Interviewer: The target is CheW from Treponema, a coupling protein in bacterial chemotaxis. Its sequence is MAERTWFVFTTGQKKYALLSSEIKEILRNVPVFALPFVPEYIDGILNRYGEPYAVIDPSPLLGDAKQNSALFIVLKSESHICLRITDVLEFQTIADSKLKYFSNSEGQSYYECSFEFDGTEVLVLNPLAFIEKVEKDIEAS

The starting design, a 92-residue minibinder, is MIEEKLEKIDDKELKELVEGLKVVIKELEKMRENLPEGKKKALEALVKARKYIKKFKSKKMATILIKFILKGLKKINPDAEEIIEKYLEEKQ

Co-folded model of the target and the binder:
Amino acid sequence: MAERTWFVFTTGQKKYALLSSEIKEILRNVPVFALPFVPEYIDGILNRYGEPYAVIDPSPLLGDAKQNSALFIVLKSESHICLRITDVLEFQTIADSKLKYFSNSEGQSYYECSFEFDGTEVLVLNPLAFIEKVEKDIEAS
Amino acid sequence: MIEEKLEKIDDKELKELVEGLKVVIKELEKMRENLPEGKKKALEALVKARKYIKKFKSKKMATILIKFILKGLKKINPDAEEIIEKYLEEKQ
């Protein structure tokens, strides 16, 4: 494959992307059942057609202020997580040669690679890193 | 397919966590009326979150949810931590 399609979105002021094939659905205005005593980046649980998803706000993990937006990216069902996002930008097909990969030798990274979109850098998120962060935080106590 | 069925059917850790959760909630119900209002609301939320445990198709996510519920219950009453630790140690 010489190119791939990316879903480009924002959390806070920065642009991020996910591979479009990793997205199950984008939800708007779905109630979140809040959980007390969880880490700041976990907003709670939302219910999609009887299937629960853990709602993760990536902003505090990515160095930004916590969000209160009404948009959610539901990842493929095996992950059972969704990401709260600020705004949807678009789908973009990007040649693989334009992807700039990061070295991930020291542990978990939330970023897999980057590319340029509309004159700015877009960071591709690694969904597995968010799951691993949750697992580490629950096991740390 | 077979590995997926095994993950859905029988997970020793998940079963032990569900039993521990049941025990802890039973003990906390005895003291509900004596809790400050903020802790009563937190207890209600954690107890209500149980309805999502069986709805997770992933045993990993169900286990994570149970562990977060148990962790929250420990913060409401330190005796919850002691009960859970005692139960889990006896299963080793």

Where does it sit?

Designer: Its third and fourth helices cover a largely hydrophobic site: the target's loop from Phe33 to Pro39, strand residues Ile45 and Pro52, and helical Val134 and Ile138, bordered by glutamates. All the structures and binding outcomes here are computed, not measured.

Interviewer: Would a binder with p.Leu46Glu, p.Ser58Asn, p.Met61Arg and p.Lys67Glu bind less well than the parent, the best design so far?

Designer: Yes, far less well in the prediction, with no reliable pose. Binder Leu46 rests on target Pro36, and binder Lys67 pairs with target Glu139. The new glutamates plausibly bury one charge and turn an attraction into repulsion.

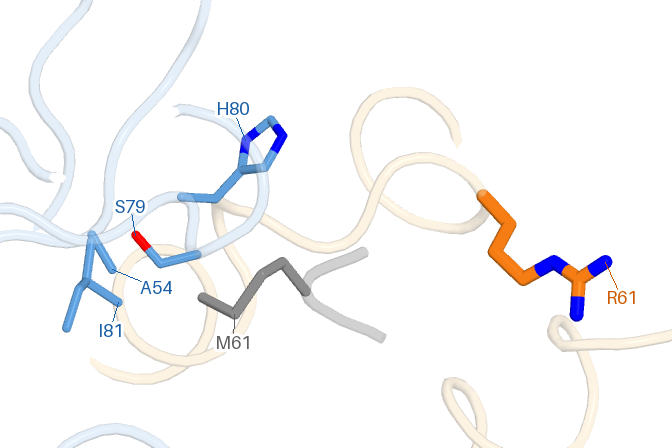
Mutation p.Met61Arg, overlaid on the parent's pose near target Ser79 and His80, with the old side chain gray, the new orange and target residues blue. These views use one predicted model apiece and draw its polar contacts as dashes; some don't hold up in repeat predictions, and the text doesn't count them.

Interviewer: Are p.Leu46Ile, p.Ala49Tyr, p.Lys55Arg and p.Gly72Asp a good or bad idea?

Designer: Bad; predicted binding drops steeply, and placement becomes uncertain. Binder Ala49 and Gly72 just brush the target's hydrophobic loop, where a bulky ring or a carboxylate may not fit.

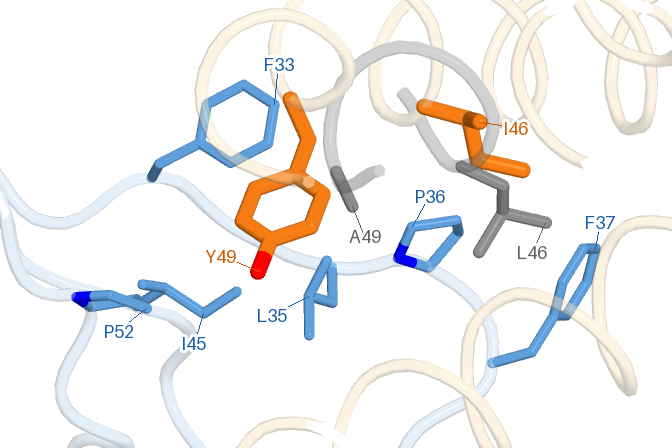
Mutations p.Ala49Tyr and p.Leu46Ile, with target Phe33, Leu35 and Pro36.

Interviewer: Should the mutant with p.Tyr52Met, p.Ile53Val, p.Phe56Tyr and p.Met61Lys bind worse than the parent?

Designer: No, it is predicted to bind better, and becomes the parent. Binder Tyr56 adds a hydrogen bond to target His80, while binder Lys61 trades target Ser79 for His80 and a salt bridge with Glu78. Binder Met52 keeps target Phe33 and Ile45, and binder Val53 makes no lasting contact. Polar groups seem to suit this edge, though no mutation can be credited alone.

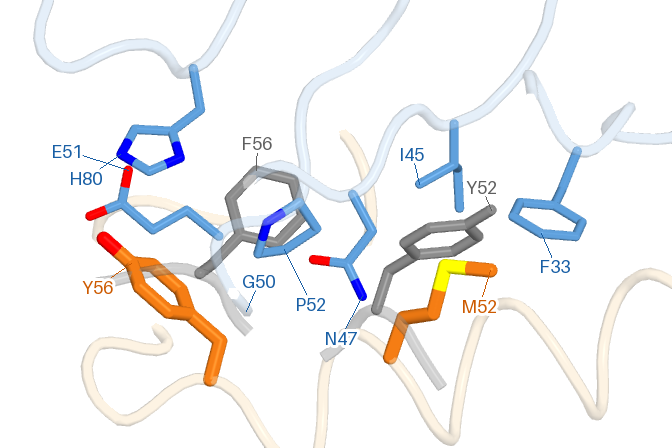
Mutations p.Phe56Tyr and p.Tyr52Met, old binder overlaid on the new pose, with target Phe33, Ile45, Pro52 and His80.

Interviewer: Is p.Ala62Val a gain-of-affinity mutation?

Designer: Yes, predicted affinity improves, and it is carried forward. The alanine has no steady contact, whereas valine reaches target His80, probably filling a gap with its extra methyl groups. Binder Met52 also picks up target Asn47.

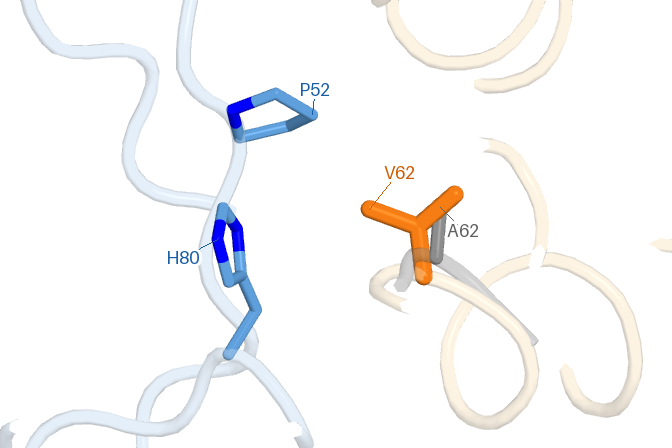
Mutation p.Ala62Val, with target Pro52 and His80.

Interviewer: Are p.Gly20Ala and p.Lys22Glu favourable for binding?

Designer: No, the prediction is unfavourable, so the parent stays. Both lie in the binder's second helix, off the interface before and after. Some contacts rearrange elsewhere, without clearly explaining the loss.

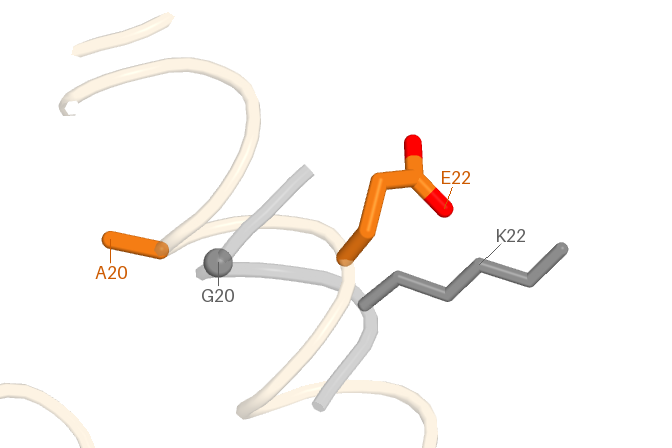
Mutations p.Gly20Ala and p.Lys22Glu, old binder overlaid on the new pose, with no target residue close enough to draw.

Interviewer: Do p.Lys48Glu, p.Tyr56Phe, p.Lys61Met and p.Ile64Gly weaken or strengthen the grip?

Designer: They greatly weaken the modelled grip, and the pose moves. Binder Phe56 lacks the hydrogen bond to target His80, and binder Gly64 gives up packing against target Val134. Glycine may also loosen the fourth helix.

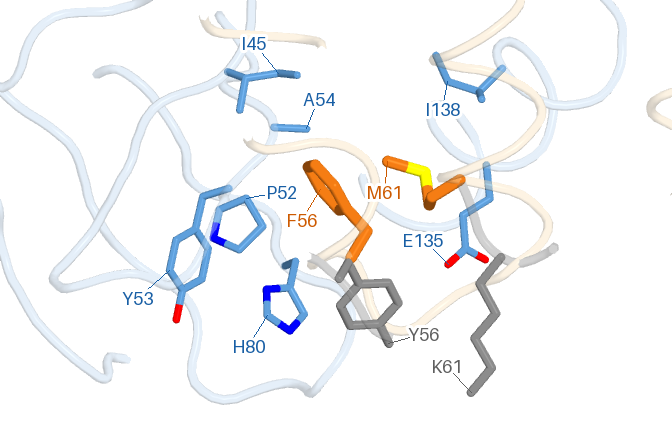
Mutations p.Tyr56Phe and p.Lys61Met, old binder overlaid on the new pose, with target Pro52, His80 and Ile138.

Interviewer: Would the mutant with p.Ala42Phe, p.Tyr56Ile, p.Phe68Met and p.Gly72Phe bind less well?

Designer: Yes, predicted binding is far poorer, with no convincing pose. Binder Phe68 nestles among target Leu35, Val38, Pro39, Ile42, Val134 and Ile138. Methionine may fill that hollow badly, while the new phenylalanines could crowd target Phe37.

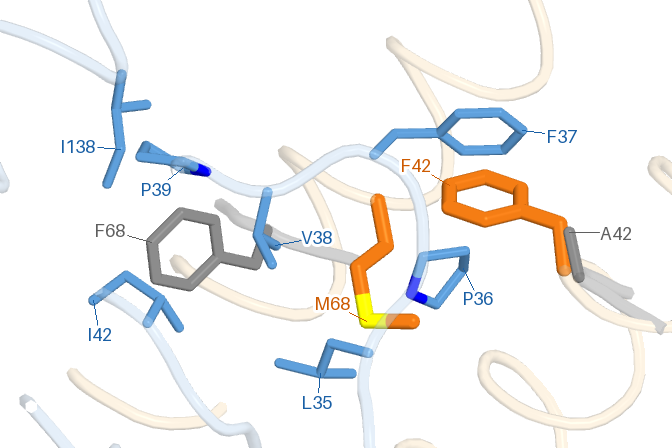
Mutations p.Phe68Met and p.Ala42Phe, overlaid on the parent's pose, with target Pro36, Phe37, Val38 and Ile138.

Interviewer: And p.Leu46Ile alone: good idea or bad?

Designer: Bad; computed binding drops. Isoleucine still touches target Pro36, but binder Ala45 no longer does. Branching close to the backbone may disturb how the helix lies against the loop.

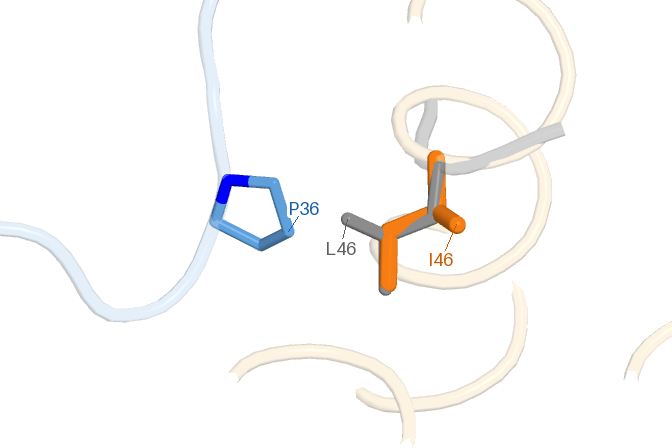
Mutation p.Leu46Ile, with target Pro36.

Interviewer: Should the p.Lys67Leu mutant bind worse?

Designer: No, it is expected to bind about the same, and the parent stays. Leucine keeps target Ile138 but loses the parent's salt bridge to target Glu135, suggesting that this pairing is dispensable.

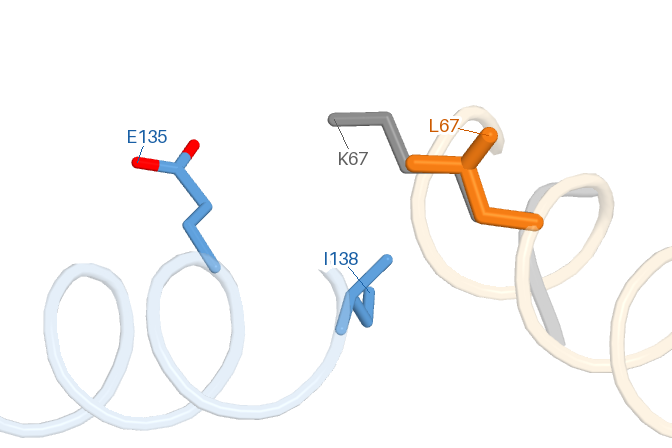
Mutation p.Lys67Leu, with target Glu135 and Ile138.

Interviewer: Do p.Ala42Val, p.Ala45Phe, p.Leu65Pro and p.Ile76Val bring a gain in affinity?

Designer: No, they sharply reduce predicted affinity. The binder shifts, and its positions 42, 45 and 76 leave the target's Pro36 and Phe37. Binder Pro65 still meets the target's strands, but proline lacks a backbone amide hydrogen and probably distorts the fourth helix.

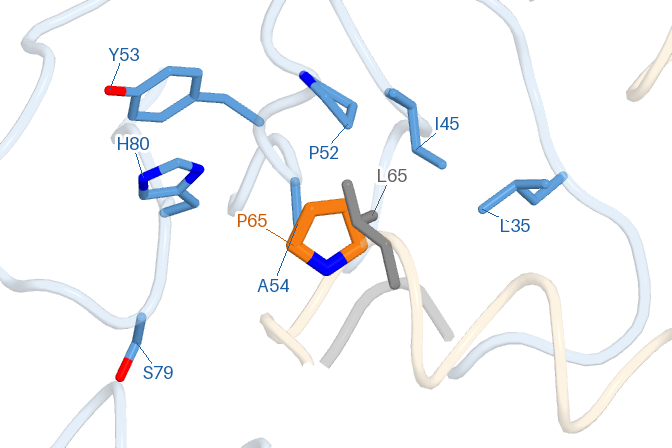
Mutation p.Leu65Pro, with target Ile45, Pro52, Tyr53 and Ala54.

Interviewer: Is p.Met1Ser with p.Ala49Gly a favourable change?

Designer: It is predicted to be neutral, and is not kept. Binder position 1 stays clear of the target, while position 49 grazes target Ile45 either way, so there seems little packing to lose.

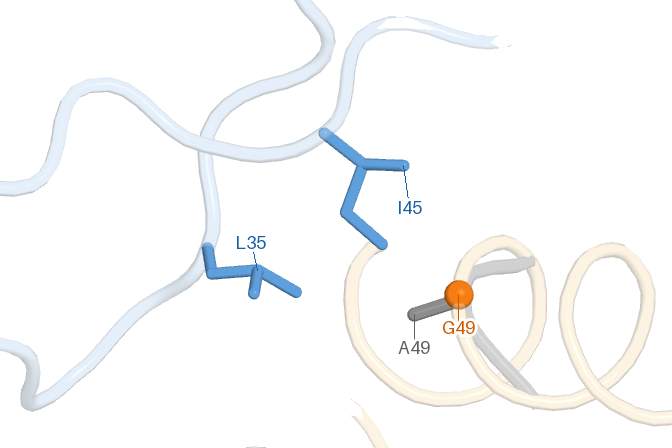
Mutation p.Ala49Gly, with target Leu35 and Ile45.

Interviewer: Do p.Glu7His and p.Lys67Gly loosen or tighten the grip?

Designer: They tighten the predicted grip, giving a new parent. Histidine removes a negative charge near target Glu135. Glycine gives up the salt bridge there and most contact with target Ile138, which binder Glu3 and Ile64 now reach. Binder Tyr56 loses its hydrogen bond to target His80, while binder Lys61 gains one through the backbone. Less repulsion and closer packing may both help, although p.Lys67Leu also separates those like charges without benefit.

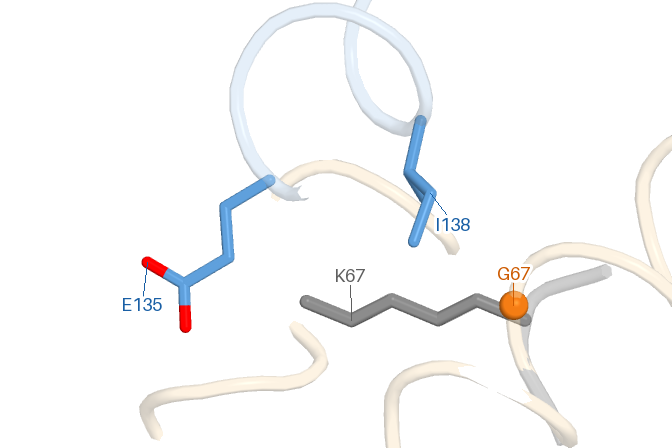
Mutation p.Lys67Gly, with target Glu135 and Ile138.

Interviewer: Would the mutant with p.Glu4Met, p.Ala42Phe, p.Phe68Tyr and p.Lys75Arg bind less well than this parent?

Designer: Yes, much less well as modelled, and no dependable pose emerges. Binder Tyr68 would bring a hydroxyl into a hydrophobic hollow, and binder Phe42 could collide with target Pro36 and Phe37. Either might be responsible.

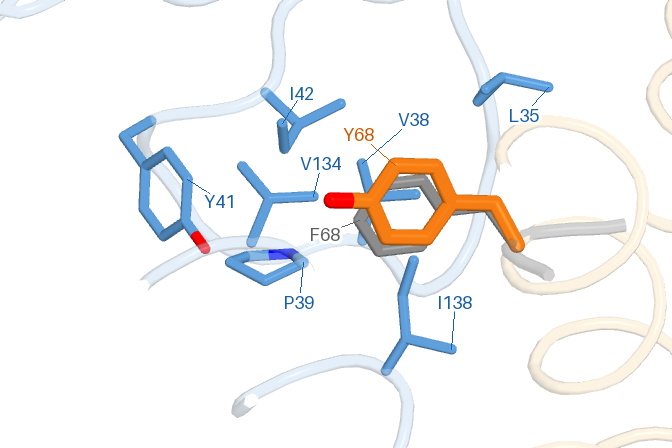
Mutation p.Phe68Tyr, overlaid on the parent's pose, with target Val38, Pro39, Ile42 and Val134.

Interviewer: Good or bad for binding: p.Leu6Phe, p.Ala45Val, p.Lys61Ile and p.Ile64Thr?

Designer: Bad; predicted binding falls a long way. Binder Ile61 loses the backbone hydrogen bond to target His80, and the binder's smaller, more polar Thr64 only skims target Val134 and Ile138. These losses may outweigh binder Phe6 settling against target Ile138.

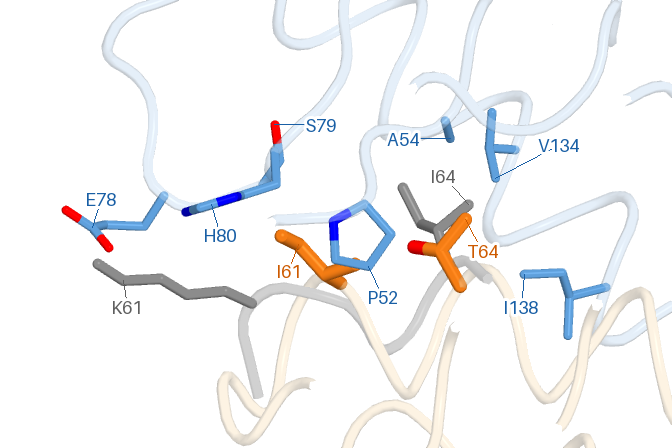
Mutations p.Lys61Ile and p.Ile64Thr, with target His80, Val134 and Ile138.

Interviewer: Should the mutant with p.Ala42Leu and p.Ala45Ile bind worse?

Designer: Yes, far worse by prediction, with no trustworthy placement. Both alanines lie against target Pro36 and its aromatic neighbours, so larger side chains probably push the third helix off the loop.

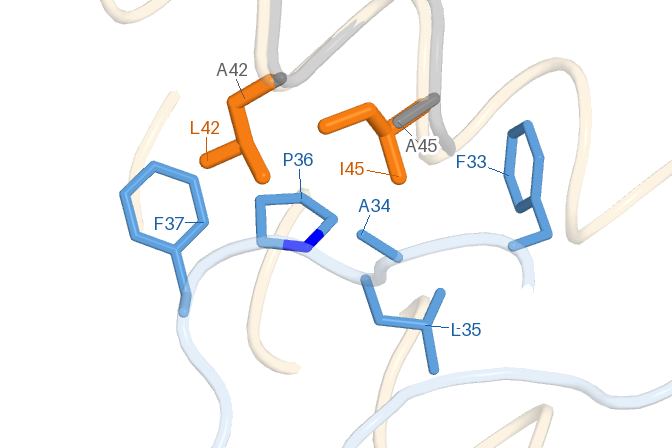
Mutations p.Ala45Ile and p.Ala42Leu, overlaid on the parent's pose, with target Phe33, Pro36 and Phe37.

Interviewer: Do p.Glu4Lys, p.Ala45Ile, p.Lys48Tyr and p.Gly72Ser raise affinity?

Designer: No, they reduce computed affinity. Binder Ile45 adds target Leu35 and binder Ser72 hydrogen-bonds to the backbone of target Pro36, but bonds to the backbones of target His80 and Asp137 disappear. The pose survives p.Ala45Ile here, which points to p.Ala42Leu as the previous mutant's bigger problem.

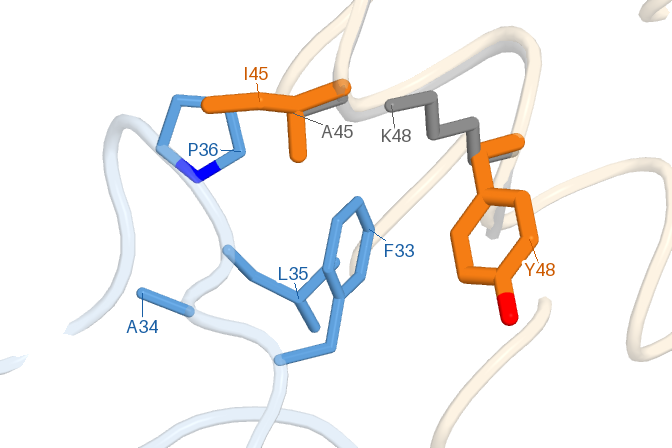
Mutations p.Ala45Ile and p.Lys48Tyr, with target Phe33, Leu35 and Pro36.

Interviewer: Are p.Leu46Met and p.Lys71Gln favourable?

Designer: Neither favourable nor harmful in the prediction, so the parent stays. Methionine keeps target Pro36. Glutamine holds just one of lysine's bonds to the target backbone, at Ile138, but adds a hydrogen bond to target Ser141, which may compensate.

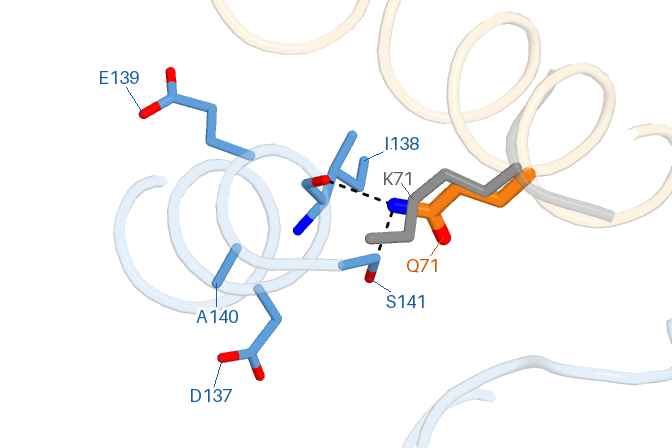
Mutation p.Lys71Gln, with target Asp137, Ile138, Ala140 and Ser141.

Interviewer: Which design is best overall?

Designer: The one carrying p.Glu7His, p.Tyr52Met, p.Ile53Val, p.Phe56Tyr, p.Met61Lys, p.Ala62Val and p.Lys67Gly, predicted to bind far better than the start. Its sequence is MIEEKLHKIDDKELKELVEGLKVVIKELEKMRENLPEGKKKALEALVKARKMVKKYKSKKKVTILIGFILKGLKKINPDAEEIIEKYLEEKQ

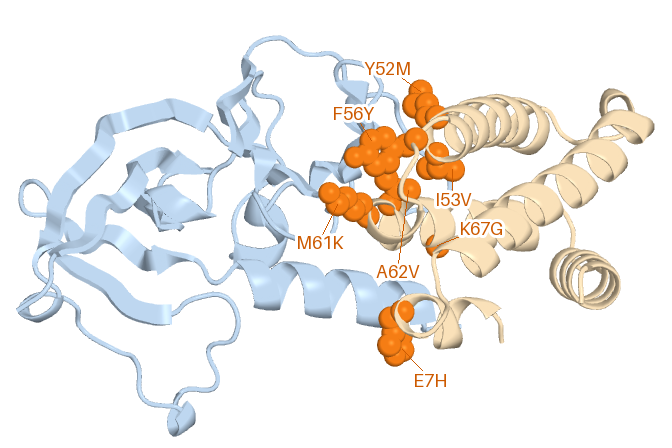
The final complex, target pale blue and binder pale orange, with side chains that differ from the start as orange spheres.

Interviewer: What does this target want from a binder?

Designer: The predictions favour a hydrophobic centre on the binder's fourth helix: Phe68 in the hollow, Leu65 on the target's strands and Ile64 on the target's helix. Against the target's Pro36 loop, they favour small residues at binder positions 42, 45 and 72, and leucine or methionine over isoleucine at 46. Around target Pro52 and His80, they favour binder Tyr56, Lys61 and Val62, with Met52 nearby on target Phe33 and Ile45. Binder position 71 suits a hydrogen-bond donor, while 67 needs no salt bridge.

They disfavour bulk at binder position 42, charges facing the hydrophobic loop, proline within the fourth helix and a smaller side chain at 64. Most of this is inferred from grouped mutations; only p.Ala62Val, p.Leu46Ile and p.Lys67Leu are seen alone.